# Sequence changes in a nanobody modelled against a DUF1858 domain

The target was a DUF1858 domain-containing protein from the Parcubacteria group, or possibly a single domain of it. Its binding site was a largely helical surface where nonpolar side chains lay among charged ones.

Target sequence: MTIKKSKLKNKITKDMLLGNIAQQYPEVGEFLKEAYGLQCIGCFANVIDSFEAGMRVHGYKDKDITMALKLVNALL

Starting nanobody (VHH) sequence: DVQLVESGGGLVQAGGSLGLSCAASGTKYIIDAMGWYRQAPGKQREMVATSFEDDDIYYADSAKGRFTISRDNAKNTVYLQMNSLKPEDTAVYYCNYLISASGSRGRFYWGQGTQVTVSS

Modelled complex:
């Protein structure tokens, strides 16, 4: 049996909606609130924002977004 | 079941150095990331540095060149060496562990925090 590393192992991408991420992965939602201050994940503004858009609204830049994605996917 | 114990905080003059440590106690888990965050009064918590199980290391821009993260996997301990400290580094520093449960969703844990105060 060969164990393959998939290039698509990251389940969360920057284009996914924060509301959907929090619904499917509640622990990721809680982490983003506590580590990144994304309080609007559970509020009206974050229902339609993508991961990237929500991060940028809170002042995070490309490097921060890349790192946040790595962290939340490590949590899965 | 997992407890994180930070140590090493305190008061230091600007230009000084401090070393922080954070050890996990309890059963041994697969630890995907060990990191340091800080929060100053009235500010949002921010990541300072993170060390991943695959040896990837991230530093916030504010920490680059001054802070060094390291880990001892045998002791489940993460360290933060802070040099050339500035008053703006004053904050409560928290360690954070991201731990995978075998075959299921992971969990994250925060320490209780250790105060670092840098006087001018």
């Amino acid at each position: 049996m060969t164990i393959k590393k998939s290039k698509l192992k990251n389940k969360i991408t920057k284009d996914m909606l924060l509301g959907n991420i929090a619904q499917q992965y509640p622990e990721v939602g809680e982490f983003l609130k506590e580590a990144y201050g994304l309080q609007c994940i559970g509020c009206f503004a974050n229902v339609i924002d993508s991961f990237e858009a929500g991060m940028r609204v809170h002042g995070y830049k490309d490097k921060d977004i890349t790192m946040a994605l790595k962290l939340v996917n490590a949590l899965l | 079941d997992v407890q994180l114990v930070e140590s090493g905080g305190g008061l230091v003059q600007a230009g000084g150095s401090l070393g922080l440590s954070c050890a996990a106690s309890g059963t041994k888990y697969i630890i995907d990331a060990m990191g340091w965050y800080r929060q100053a009064p009235g500010k949002q918590r921010e990541m300072v540095a993170t060390s991943f199980e695959d040896d990837d290391i991230y530093y916030a821009d504010s920490a680059k060149g001054r802070f060094t993260i390291s880990r001892d996997n045998a002791k489940n301990t993460v360290y933060l060496q802070m040099n050339s400290l500035k008053p703006e580094d004053t904050a409560v520093y928290y360690c954070n562990y991201l731990i995978s449960a075998s075959g299921s969703r992971g969990r994250f844990y925060w320490g209780q925090g250790t105060q670092v105060t840098v006087s001018s």

Residues were numbered sequentially along each chain, not by an antibody convention. All structures and mutational effects were computed rather than measured.

The starting binder met the target through its framework and two complementarity-determining loops, CDR2 and CDR3. Each candidate was made by mutating the current lead, initially this starting design, and was compared with it.

## 1. Positions 52 and 96

Phenylalanine 52 to tryptophan and asparagine 96 to glutamate were evaluated together, and the candidate was predicted to bind far more loosely than the current lead. In CDR2, Trp52 kept the contacts with target Met67, Lys70 and Leu71 and added Ala74. In CDR3, Glu96 only grazed target Phe31, as asparagine had, while binder Leu98 exchanged Phe31 for Ala74. A bulkier ring or a charge beside a nonpolar surface could have been responsible, but the two were not separated.

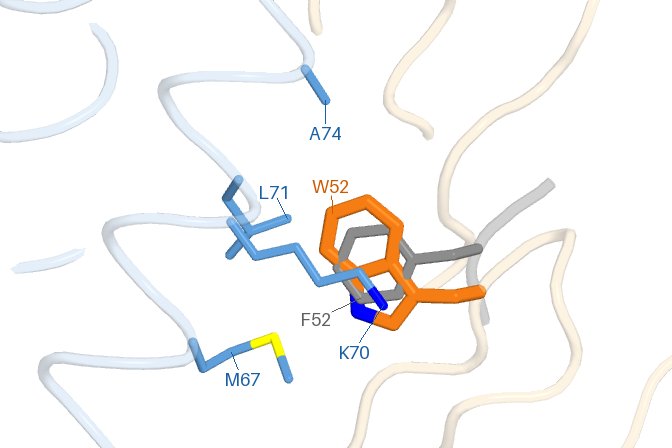
Phenylalanine 52 to tryptophan beside target Met67, Lys70, Leu71 and Ala74, with the old side chain gray, the new one orange and target residues blue. Dashes in these pictures mark polar contacts in a single prediction; some don't hold up in repeat predictions, and the text doesn't count them.

## 2. Position 98

In this candidate, leucine 98 to isoleucine strengthened predicted binding. The CDR3 leucine had rested against target Phe31, Leu71 and Leu75, and isoleucine retained these while also reaching Ala74. Because the two residues are isomers, the gain probably came from shape, with branching nearer the backbone suiting this hydrophobic patch. The candidate became the current lead.

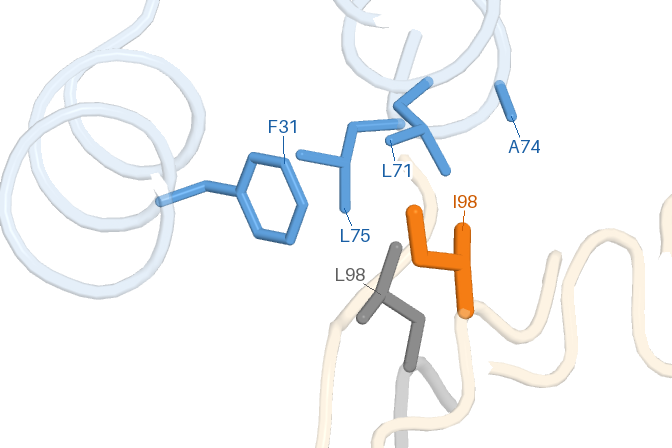
Leucine 98 to isoleucine among target Phe31, Leu71, Ala74 and Leu75.

## 3. Positions 52 and 105

Computationally, the binder carrying phenylalanine 52 to glutamate and arginine 105 to serine bound comparably to the current lead, which was retained. Glu52 kept only target Met67, and the salt bridge from binder Asp54 to target Lys70 disappeared. In CDR3, Ser105 gave up the arginine's hydrogen bond to the target Gln24 backbone and its packing against Tyr25 and Leu76. New contacts from binder Met47, Thr50 and Tyr58 to target Tyr36, Leu71 and Asp64, respectively, may have compensated.

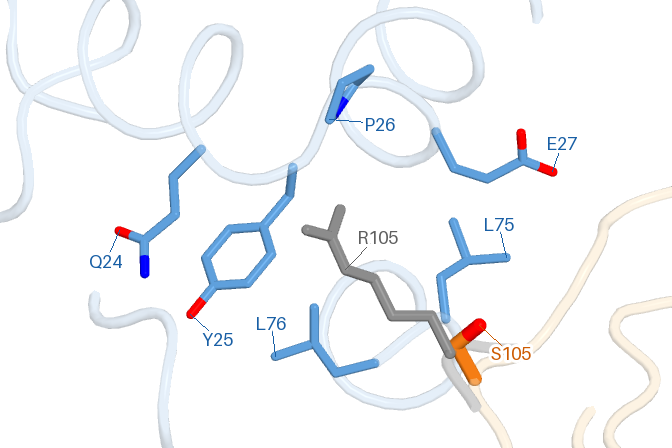
Arginine 105 to serine near target Gln24, Tyr25, Leu75 and Leu76.

## 4. Positions 98 and 106

Isoleucine 98 to phenylalanine with glycine 106 to aspartate appeared strongly detrimental to predicted binding. Phe98 stayed on the hydrophobic patch but lost target Ala74. Gly106, in CDR3, had formed a backbone-to-backbone hydrogen bond with target Leu75, whereas Asp106 made no lasting contact. Binder Arg107 gained a hydrogen bond to that backbone and a salt bridge to target Glu27, suggesting that the loop had shifted, though either mutation could have moved it.

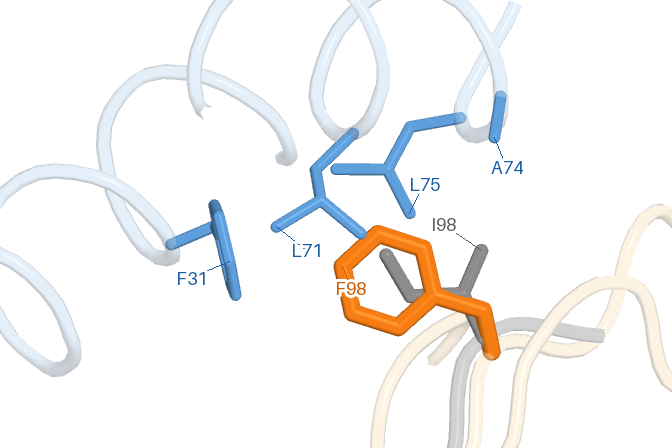
Isoleucine 98 to phenylalanine among target Phe31, Leu71, Ala74 and Leu75.

## 5. Positions 52 and 58

The variant with phenylalanine 52 to glutamine and tyrosine 58 to valine was predicted to associate less readily than the current lead. Gln52 only brushed the target, and binder Asp54 lost its salt bridge. Val58, also in CDR2, still lay against target Lys63 and Met67. Since a polar residue at 52 had been tolerated in candidate 3, the smaller surface at 58, or the removal of both rings together, plausibly mattered.

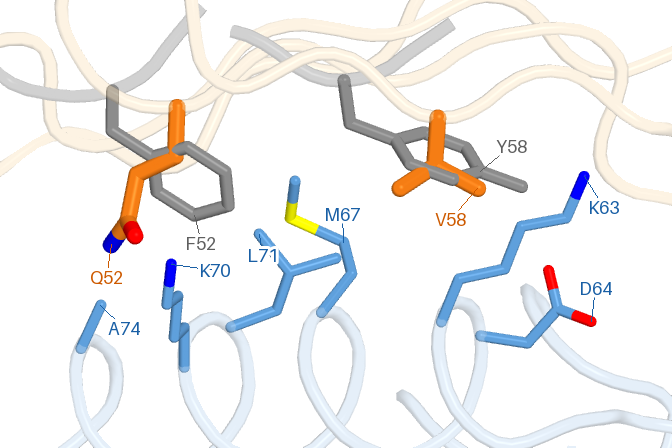
Tyrosine 58 to valine and phenylalanine 52 to glutamine along target Lys63, Asp64, Met67, Lys70 and Leu71.

## 6. Positions 98 and 107

In predicted binding, isoleucine 98 to tyrosine with arginine 107 to lysine made the binder far inferior to the current lead. The variant could not be placed reliably on the target, so its contacts were unknown. Ile98 had occupied the hydrophobic patch, while Arg107 had merely skimmed target Leu75. As in candidate 4, an aromatic ring may have fitted poorly at 98, although the lysine's contribution could not be excluded.

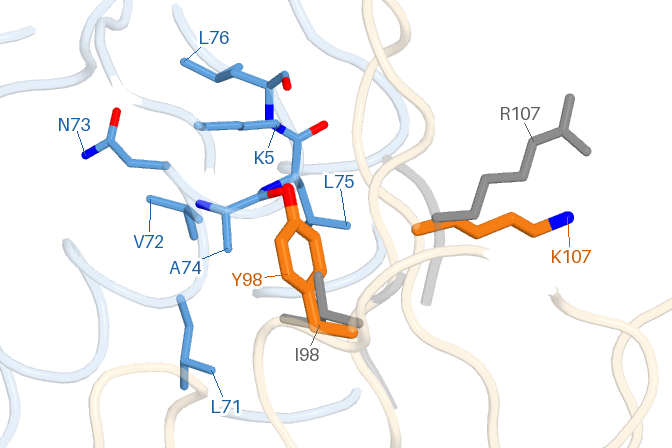
Isoleucine 98 to tyrosine and arginine 107 to lysine, laid onto the earlier design's pose near target Leu71, Ala74, Leu75 and Leu76.

## 7. Position 99

When isoleucine 99 to valine was evaluated, the binder was predicted to be about as tight as the current lead, which stayed in place. Neither CDR3 side chain consistently met the target, so removing a methylene group presumably cost nothing at the interface.

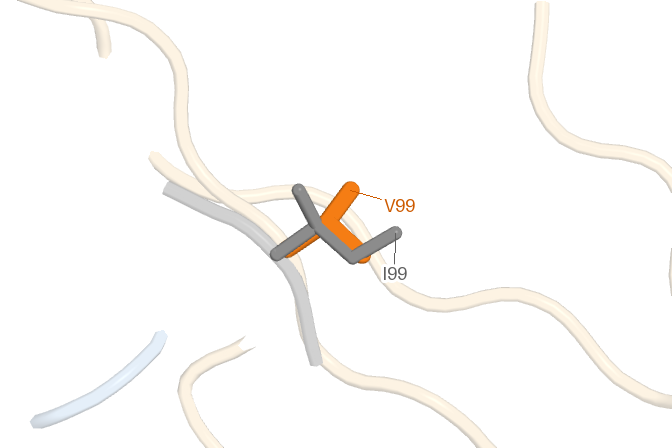
Isoleucine 99 to valine, with no target residue close enough to be drawn.

## 8. Positions 32 and 108

Here, aspartate 32 to glutamate and phenylalanine 108 to glycine greatly reduced predicted binding. The CDR1 residue at 32 remained in marginal contact with target Ala74. In CDR3, Phe108 had spanned target Glu27, Glu30, Phe31, Glu34 and Leu75, whereas glycine retained only a faint contact with Leu75. Losing this broad packing surface was the likelier cause, although it was not tested alone.

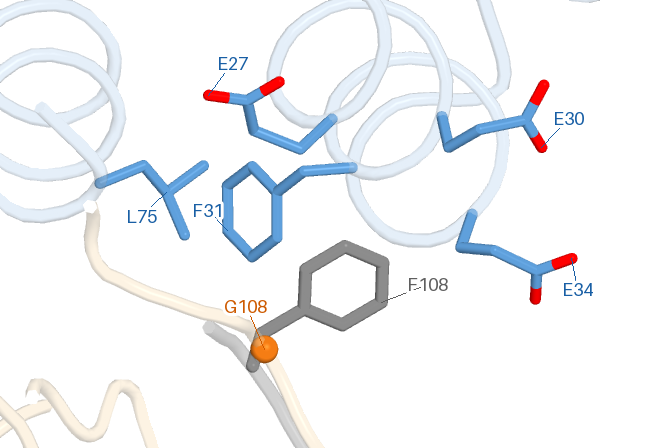
Phenylalanine 108 to glycine facing target Glu27, Glu30, Phe31, Glu34 and Leu75.

## 9. Positions 96 and 106

The binder carrying asparagine 96 to tyrosine and glycine 106 to valine compared unfavorably with the current lead in computed binding. Tyr96 gained packing against target Leu71, and Val106 rested on target Leu75, but the glycine's backbone hydrogen bond was lost. Both replacements of Gly106 thus removed that bond, suggesting that it needed a conformation accessible to glycine, though each came with another mutation.

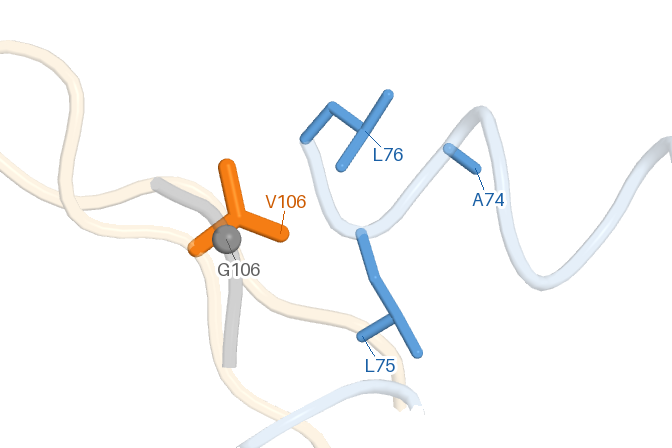
Glycine 106 to valine beside target Ala74, Leu75 and Leu76.

## 10. Position 56

Aspartate 56 to glutamate appeared inconsequential for predicted binding and was not carried forward. Both CDR2 side chains formed a salt bridge with target Lys70, whose flexibility probably accommodated the difference in length.

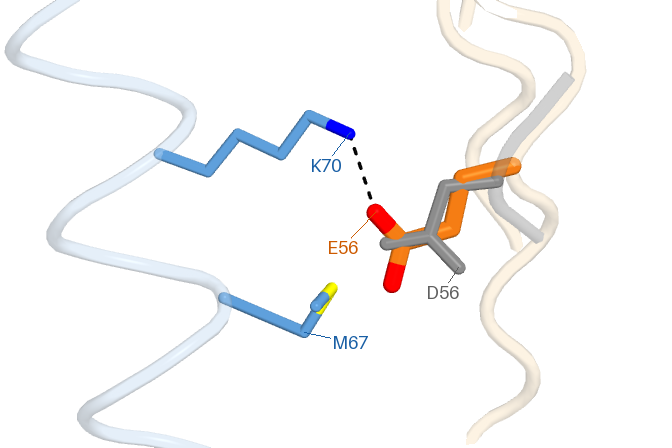
Aspartate 56 to glutamate near target Met67 and Lys70.

## 11. Positions 33 and 52

The variant with alanine 33 to tryptophan and phenylalanine 52 to isoleucine was predicted to associate far less readily than the current lead. In CDR1, Ala33 had scarcely reached target Leu71, but Trp33 covered Lys70, Leu71 and Ala74, while Ile52 kept only Met67. Binder Asp54 lost its salt bridge, and binder Tyr59 its backbone hydrogen bond to target Lys63. The large indole may have displaced CDR2, although its effect was not isolated.

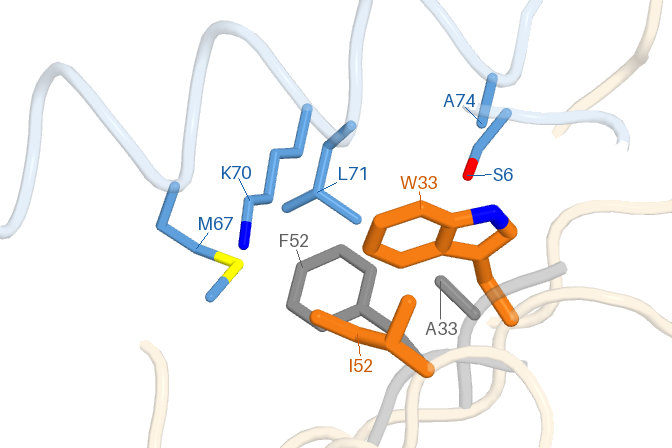
Phenylalanine 52 to isoleucine and alanine 33 to tryptophan against target Met67, Lys70, Leu71 and Ala74.

## 12. Position 59

In predicted binding, tyrosine 59 to phenylalanine left the binder on par with the current lead, which was kept. This CDR2 residue hydrogen-bonded to target Lys63 through its backbone in both designs, which presumably made the hydroxyl dispensable.

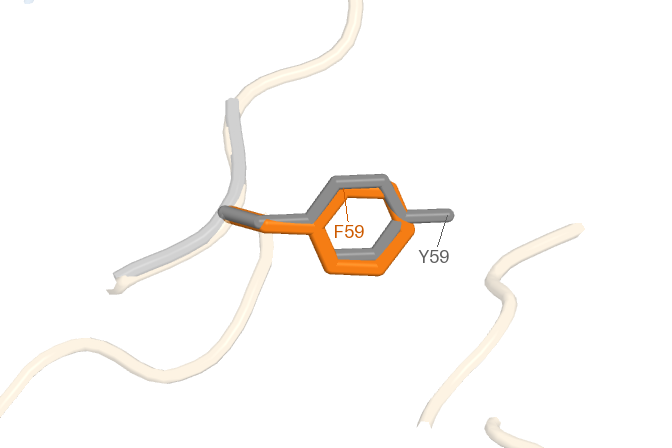
Tyrosine 59 to phenylalanine, with no target residue close enough to be drawn.

## 13. Positions 33 and 100

Alanine 33 to leucine and serine 100 to alanine were evaluated together, giving a binder predicted to be looser than the current lead. Leu33 settled against target Leu71 and Ala74, and Ala100, in CDR3, newly met target Lys5. However, binder Ile98 lost Leu71, and the Asp54 salt bridge broke again. As in candidate 11, extra bulk at 33 may have crowded existing contacts, though the second mutation left this uncertain.

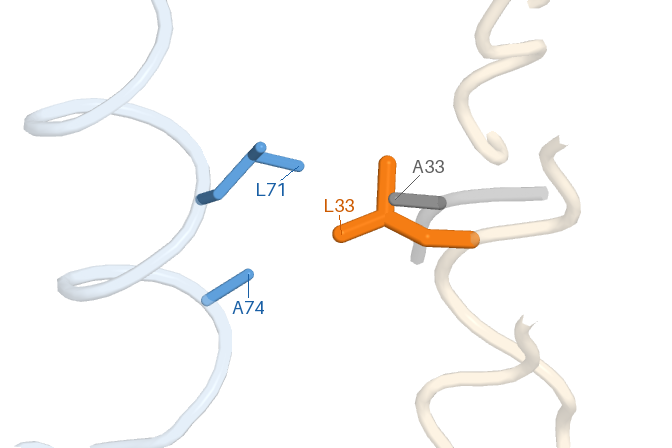
Alanine 33 to leucine beside target Leu71 and Ala74.

## 14. Position 105

In this candidate, arginine 105 to lysine did not appreciably alter predicted binding, and the current lead stood. Like serine earlier, lysine lost the hydrogen bond to target Gln24 and only grazed Leu75 and Leu76. The arginine's contacts therefore seemed to contribute little.

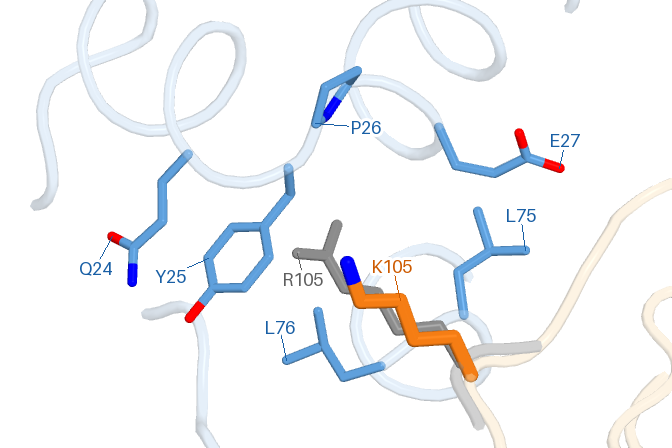
Arginine 105 to lysine near target Gln24, Tyr25, Leu75 and Leu76.

## 15. Positions 54 and 102

Computationally, the binder carrying aspartate 54 to tyrosine and serine 102 to proline bound more favorably than the current lead, and replaced it. The CDR2 salt bridge from Asp54 to target Lys70 was lost, and neither new residue made steady contact. Elsewhere, binder Asp32, Met47 and Tyr58 gained packing against target Ala74, Tyr36 and Asp64, respectively, while binder Arg105 left Tyr25. Proline may have stiffened CDR3, but the contacts did not establish which mutation helped, or how.

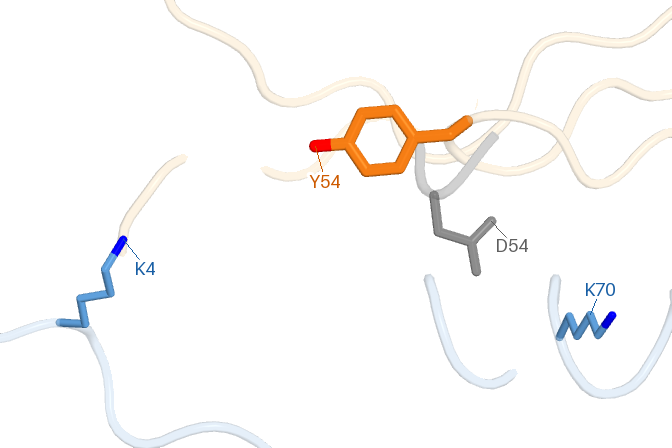
Aspartate 54 to tyrosine near target Lys4 and Lys70.

## 16. Position 30

Isoleucine 30 to threonine appeared to have little bearing on predicted binding and was not adopted. Neither CDR1 residue engaged the target consistently, which probably explained why the added polarity was tolerated.

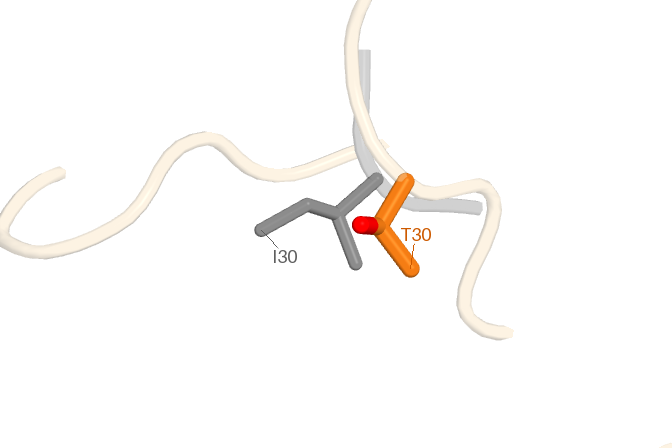
Isoleucine 30 to threonine, with no target residue close enough to be drawn.

## The final design and what the predictions favored

Candidate 15 was the best overall, combining leucine 98 to isoleucine, aspartate 54 to tyrosine and serine 102 to proline. It was predicted to bind far better than the starting design, with a confidently modelled interface.

Final sequence: DVQLVESGGGLVQAGGSLGLSCAASGTKYIIDAMGWYRQAPGKQREMVATSFEYDDIYYADSAKGRFTISRDNAKNTVYLQMNSLKPEDTAVYYCNYIISAPGSRGRFYWGQGTQVTVSS

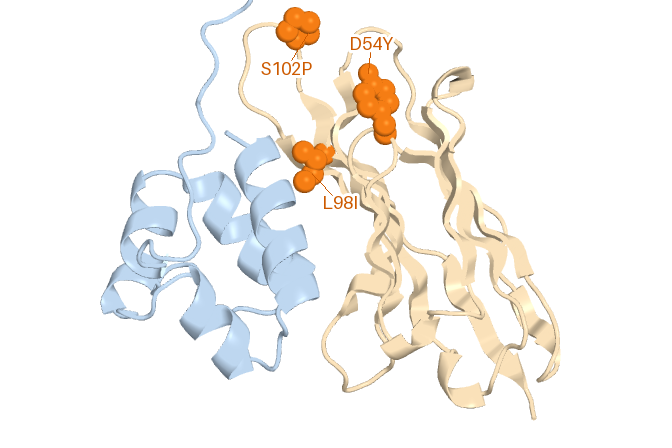
The final complex, with the target pale blue, the binder pale orange and side chains differing from the start shown as orange spheres.

The predictions favored a binder that covered the target's Phe31, Leu71, Ala74 and Leu75 with well-fitted nonpolar side chains. Isoleucine at binder position 98 had the clearest support. Paired mutations also pointed to a broad ring at 108, glycine at 106 for backbone bonding to target Leu75, and a small residue at 33.

Around this core, binder Phe52 and Tyr58 covered target Met67, although the ring at 52 was replaceable in one setting, and framework Tyr37 and Trp110 met target Ala35. Binder Asp56, Asp61 and Arg107 paired with target Lys70, Lys63 and Glu27, respectively. Either acid served at 56, while the salt bridge from 54 was dispensable and positions 30, 59, 99 and 105 tolerated the changes tried.

The predictions disfavored candidates with aromatic residues at 98, larger residues at 33 or 96, any tested replacement of Gly106, or loss of the ring at 58 or 108, though all of these were seen only in pairs. Added contacts did not by themselves improve predicted binding, and fit to the hydrophobic patch seemed the better guide.